Target, TVG1372228 protein from Thermoplasma volcanium: MMEEYEILRNTVREFANKEIENISKDIEIKGIPDTLVLKLGAQGFLAATAPQEKGGSGLDELGYIIVLEELSRVSPSVAMKVFLTNFYLQLNPDDDVNYIASGKKRVSVAFPDYYARGKSGKVEVSAGKINATKENVINANVEAIALTDGKDVYAVSKE

Starting minibinder: NKETLKKLIDSAEAFKDALEEAAEEYEEEASDSDDDESEELLERVDELIEFVDEFIDFLKEAYDEQ

Predicted complex (target, then binder):
């Protein structure tokens, strides 16, 4: 049990040092490259707690937190991507788990209007101005996907 | 499902703690150097912490409705 978590921590730390640390500042400016999203999926981080029979890694909560801790140390944006993807899958456990887990289907979660009037911190898109981006640089090849938890439905545009 | 919401809340709080530790590390780096990149990382992580806080508030509200 303890040995298994130590192996996991070393694995995530090695991945982060090898694939993320040297581009972490570019990630914060330009967003997460598609190739890195696929690598995150191949490691099993995008669907960490999802059951293995559905394509996930089947980690318990401690293992999942270890993944988040190690990724946060090198790139808060990568850690956030892993967090939001796992969040989506826990709310929608029967959605396209295989595609989401592999990184081929990119998902995110946005606030309901009740809570924050739909504010997400991104630049508002007005009529005639699409995909405007400010200090929260969003990679142009990042796709917006409609998200739902069964009660709240969001139309997520391509921003 | 209340059990799922509790797990999400616990995970979000742990993630927030991890981001706060990263922010302290970035703050020390920005304080020790004139490097604008460290300051930008600190601003970014602070934005993400606020984002996670809003997620936590949303989840706790949904949990109470169950």
């Amino acid at each position: 049990m303890m040995e298994e978590y130590e192996i996991l921590r070393n694995t995530v730390r090695e991945f982060a040092n090898k694939e993320i640390e040297n581009i972490s500042k570019d990630i914060e400016i330009k967003g997460i490259p598609d190739t890195l999203v696929l690598k995150l999926g191949a490691q099993g981080f995008l669907a960490a707690t999802a059951p293995q029979e559905k394509g996930g890694s089947g980690l318990d909560e401690l293992g999942y937190i270890i993944v988040l801790e190690e990724l946060s140390r090198v790139s808060p944006s990568v850690a956030m991507k892993v967090f939001l993807t796992n969040f989506y899958l826990q709310l929608n456990p029967d959605d396209d788990v295989n595609y989401i887990a592999s990184g081929k289907k990119r998902v995110s979660v946005a606030f309901p209007d009740y809570y924050a009037r739909g504010k997400s911190g991104k630049v508002e898109v007005s009529a005639g101005k699409i995909n405007a981006t400010k200090e929260n640089v969003i990679n142009a090849n990042v796709e917006a996907i409609a998200l739902t938890d069964g009660k709240d439905v969001y139309a997520v545009s391509k921003e | 499902n209340k059990e799922t919401l509790k797990k999400l809340i616990d995970s979000a709080e742990a993630f927030k703690d991890a981001l706060e530790e990263a922010a302290e590390e970035y703050e020390e780096e920005a304080s020790d150097s004139d490097d604008d990149e460290s300051e930008e990382l600190l601003e970014r992580v602070d934005e993400l912490i606020e984002f996670v806080d809003e997620f936590i508030d949303f989840l706790k509200e949904a949990y109470d409705e169950q």

All structures and binding outcomes below were computed, not measured.

## Variant 1

With D35E, R44K and E61P, the binder ranked about the same as the starting sequence, which remained the parent. Binder R44 had formed a salt bridge with target E28 and a hydrogen bond with S77, whereas lysine only lay against E28. The other replacements made no lasting target contact.

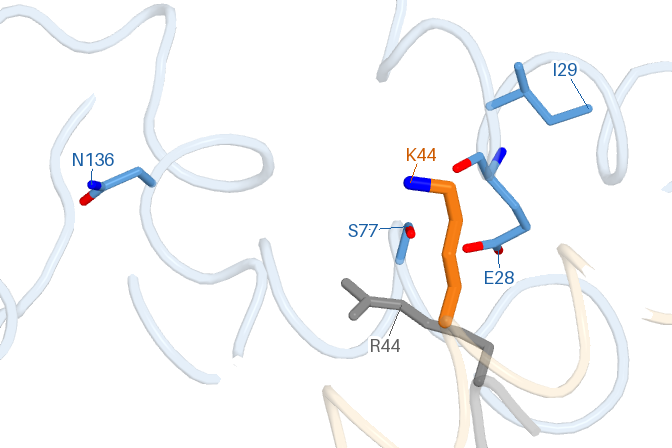
R44K near target E28 and S77, with the old side chain gray, the new one orange and target residues blue. The close-ups each come from a single predicted structure, whose polar contacts are dashed; the discussion ignores those that don't recur across predictions.

## Variant 2

F15Y, E37P and E54F were together expected to reduce affinity greatly. No reliable placement emerged, so new contacts could not be read. A hydroxyl may have suited F15's nonpolar pocket (target L68, A79, M80 and F83) poorly, and proline could have disturbed helix 2, where E37 had paired with target K25.

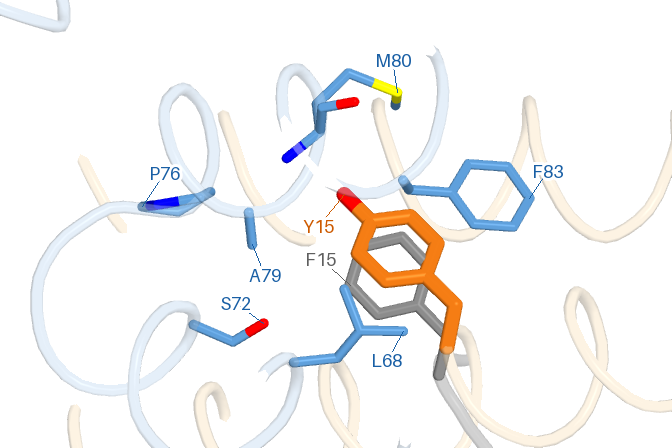
F15Y with target L68, A79, M80 and F83.

## Variant 3

The variant carrying A18K, E47M and F55Y ranked worse. Binder K18 gained a salt bridge to target E69, M47 removed a charge repulsion, and Y55 kept most of phenylalanine's contacts while hydrogen bonding to the target V109 backbone. These apparent gains did not explain the result, though binder R44 lost its bond to target S77.

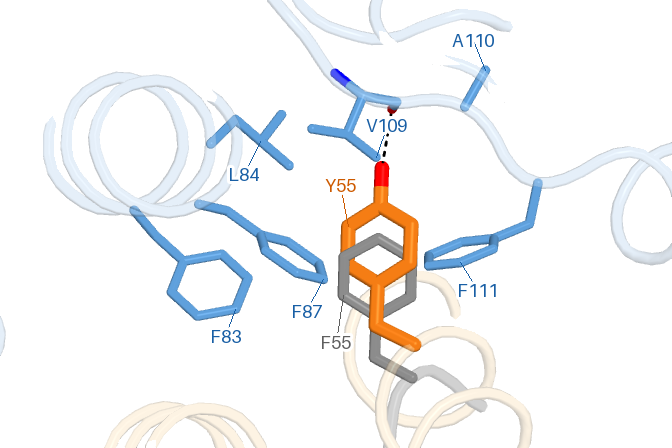
F55Y among target F83, L84, F87, V109 and F111.

## Variant 4

L48F and F51E were predicted to tighten binding and formed the new parent sequence. In helix 2, F48 retained leucine's contacts with target P76 and M80 and also reached S77 and I138. E51 gave up phenylalanine's packing against target M80, L84 and F111, suggesting that a ring there was dispensable in this combination.

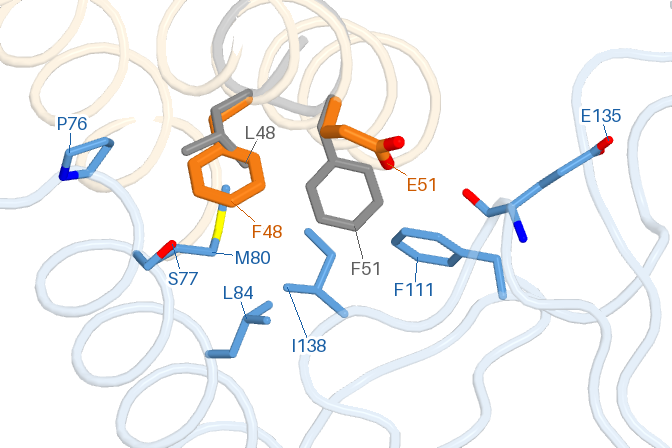
L48F and F51E near target P76, M80, L84 and I138.

## Variant 5

Adding T4V, S11Q and E54A gave a better ranking, and all were carried forward. In helix 1, Q11 kept serine's hydrogen bond to target E61, added one to Q90 and rested against Y64. Its longer polar side chain was the likeliest contributor, since V4 only grazed the target and A54 made no consistent contact.

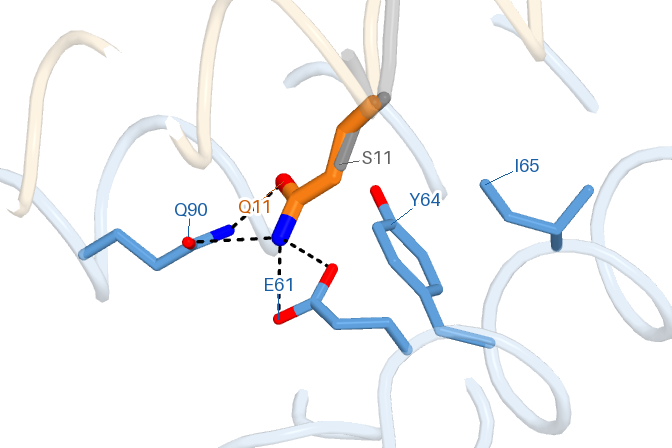
S11Q between target E61, Y64 and Q90.

## Variant 6

Q11I, L19M and R44E were predicted to make binding much weaker. Isoleucine could not maintain glutamine's hydrogen bonds to target E61 and Q90, and E44 replaced the salt bridge to target E28 with a like-charge encounter. Both changes plausibly hurt. M19 settled against target P76, and the whole binder shifted.

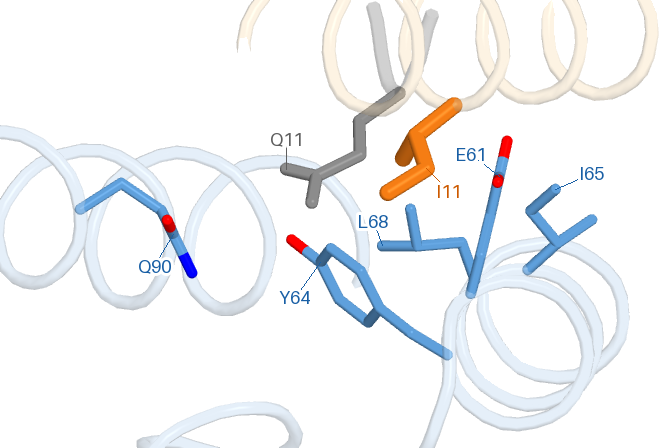
Q11I near target E61, Y64, I65 and Q90.

## Variant 7

Predicted affinity was essentially unchanged by V4I, A14I and E51D. Binder D51 formed a salt bridge with target R117, where glutamate had only brushed M80, while I4 and I14 kept their predecessors' partners. The added charge pair brought no net benefit, so the parent sequence stayed.

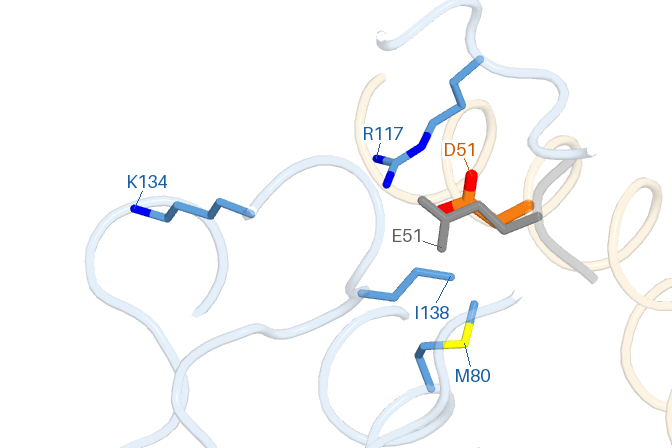
E51D near target M80, R117 and I138.

## Variant 8

Y26V, V45M and F55K left the ranking about level and were not kept. Valine lost tyrosine's hydrogen bonds to the target backbone at S72, R73 and S75. K55 retained target F111 but lost F83 and L84, and M45 stayed against P76. The contacts did not explain why these losses were tolerated.

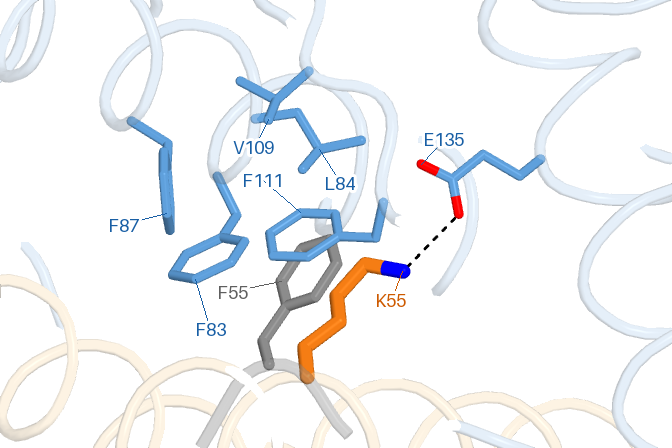
F55K beside target F83, L84 and F111.

## Variant 9

A large drop in affinity was expected from F15W, R44W and F48H. Binder W15 occupied the same pocket and added a hydrogen bond to target S72, but may have been too bulky, since binder A22 and Y26 lost contacts with that serine. W44 gave up the salt bridge to target E28, and H48 lost M80 and I138.

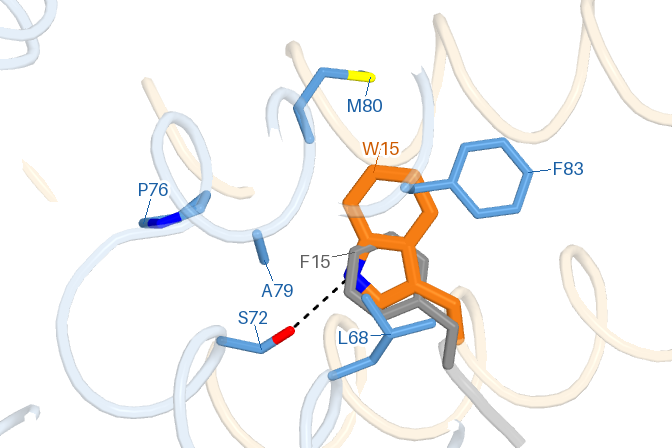
F15W among target L68, S72, M80 and F83.

## Variant 10

Together, F48L, V52D and L59K ranked far worse. Binder L48 kept most of phenylalanine's contacts but lost target S77. D52 brought a charge close to target F83, and K59 placed another against F87, where leucine had been. Shielding these charges from water beside aromatic rings may have been costly.

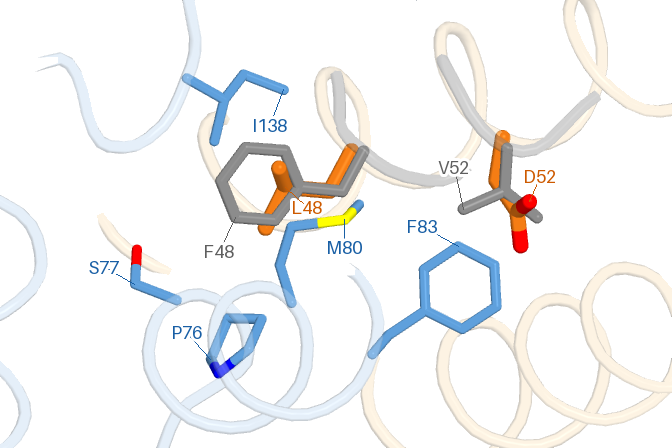
F48L and V52D near target P76, M80 and F83.

## Variant 11

A12S, D32E, E40V and F55I were expected to enhance affinity and became part of the parent sequence. Binder V40 lay against target K25 and E28, where glutamate had made little contact, perhaps helped by removing a negative charge near E28. I55 traded target F83 and L84 for F87 while keeping F111. S12 stayed against target F83, and E32 remained free. No single replacement could be credited.

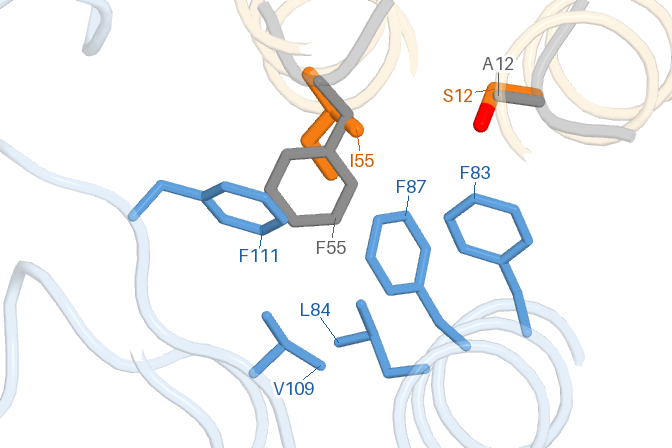
F55I and A12S near target F83, F87 and F111.

## Variant 12

With V4A, F15M and R44K, the binder was predicted to bind about as tightly as the parent sequence, which was retained. Flexible, nonpolar M15 kept target L68 and F83 but lost A79 and M80. K44 lost the salt bridge yet still offered a positive charge beside target E28. A4 lost only a marginal contact.

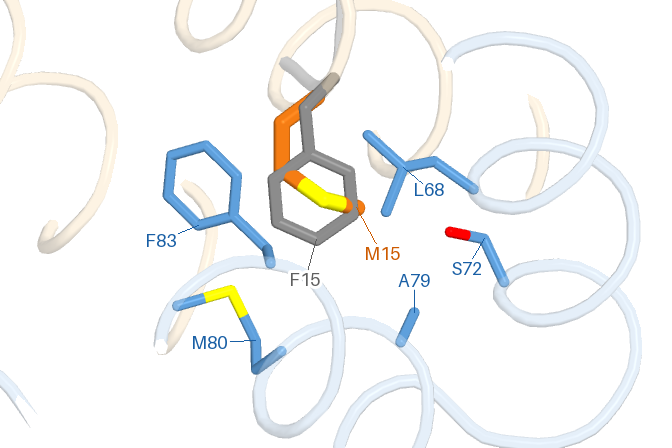
F15M near target L68, A79, M80 and F83.

## Variant 13

The combination of F15W, A22M, L41Y and F58I ranked far worse. Binder W15, M22 and Y41 all contacted target S72, and crowding there may explain why the binder shifted and Y26 lost its backbone hydrogen bonds. I58 also gave up phenylalanine's contacts with target P112, Y115, T148 and G150.

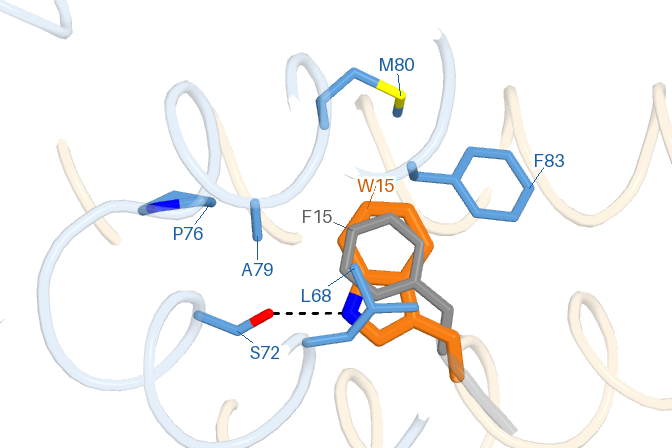
F15W beside target S72, A79, M80 and F83.

## Variant 14

D10R, V45A and F48D were predicted to give tighter binding and were carried forward. Binder R10 formed a salt bridge with target E61, where aspartate had made no stable contact. A45 still met target P76, while D48 kept only M80. The charge pair and a closer fit of binder L19 against target P76 may have outweighed the lost aromatic packing.

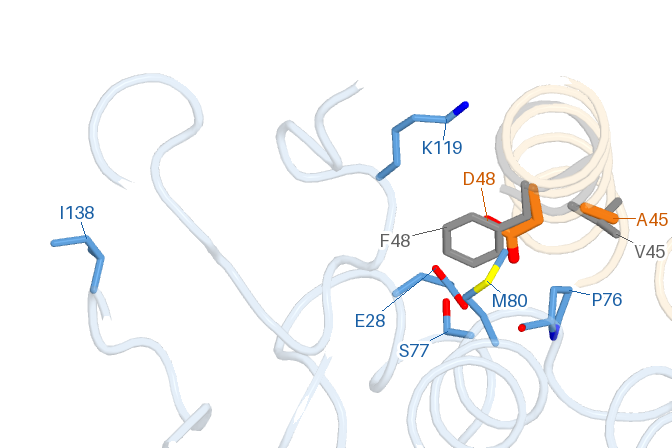
F48D and V45A near target P76, S77 and M80.

## Variant 15

Much weaker binding was predicted for V4T, L8A, R44L and D48E. Binder A8 kept target F87 but could not reach Q90 and L91 as leucine had, and L44 lost the salt bridge to E28. The longer E48 added a contact with target P76, while T4 remained peripheral.

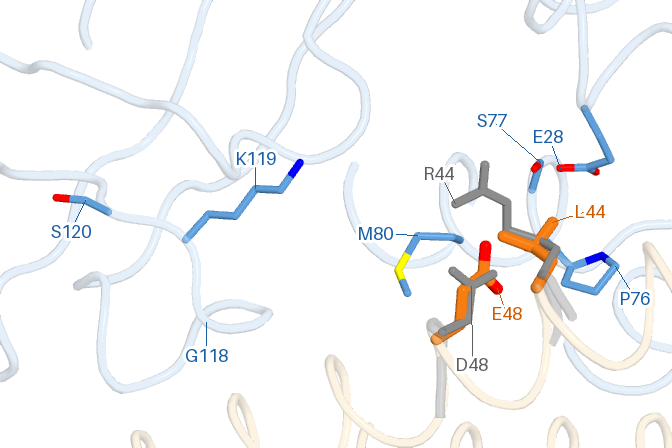
R44L and D48E near target E28, P76, S77 and M80.

## Variant 16

A22P and D48E were expected to reduce affinity sharply. Binder P22 added a contact with target R73, and E48 gained P76 and a hydrogen bond to the S77 backbone. Despite these gains, proline may have distorted helix 1, or glutamate may have pushed its charge too far into the interface; neither was tested alone.

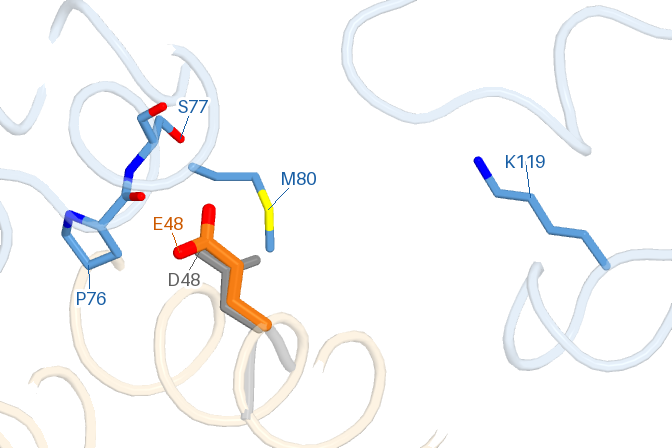
D48E near target P76, S77 and M80.

## Final design

Variant 14 was the best overall and ranked far better than the start, with a confidently predicted interface. Relative to the start, it carried T4V, D10R, S11Q, A12S, D32E, E40V, V45A, L48D, F51E, E54A and F55I.

Final sequence: NKEVLKKLIRQSEAFKDALEEAAEEYEEEASESDDDESEVLLERADEDIEEVDAIIDFLKEAYDEQ

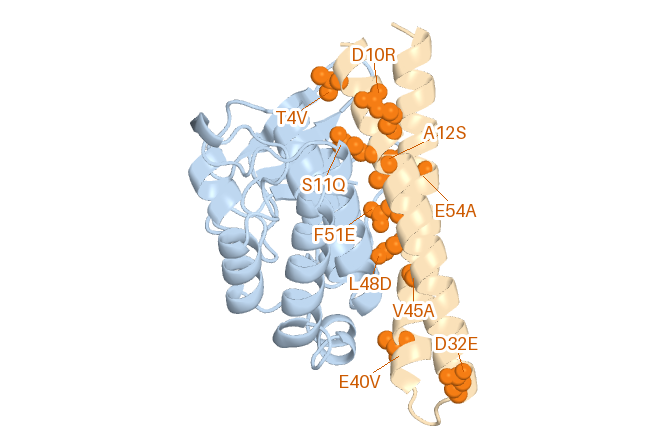
The final complex, with the target pale blue, the binder pale orange and side chains that differ from the start as orange spheres.

## What the predictions favored

Because replacements were always combined, these preferences were inferences. The predictions favored a nonpolar core: binder F15 in the pocket of target L68, A79, M80 and F83, with L8, I55 and L59 around target F87, and F58 against F111 and P112. Methionine was tolerated at binder position 15, whereas tyrosine and tryptophan appeared only in much poorer variants.

Around this core, they favored R10 and Q11 facing target E61, valine at binder position 40, and a positive side chain at 44 beside target E28. Arginine or lysine served at 44, while glutamate, tryptophan and leucine accompanied large losses. Binder Y26 bonded to the target backbone, although a variant without it held level.

Position 48 followed no simple rule: phenylalanine and aspartate each appeared in an improvement, but histidine, glutamate and a return to leucine accompanied losses. The predictions also argued against bulk or proline at binder position 22, shortening L8 or F58, and introducing charges at 52 and 59 together. Extra hydrogen bonds or salt bridges did not reliably improve the ranking.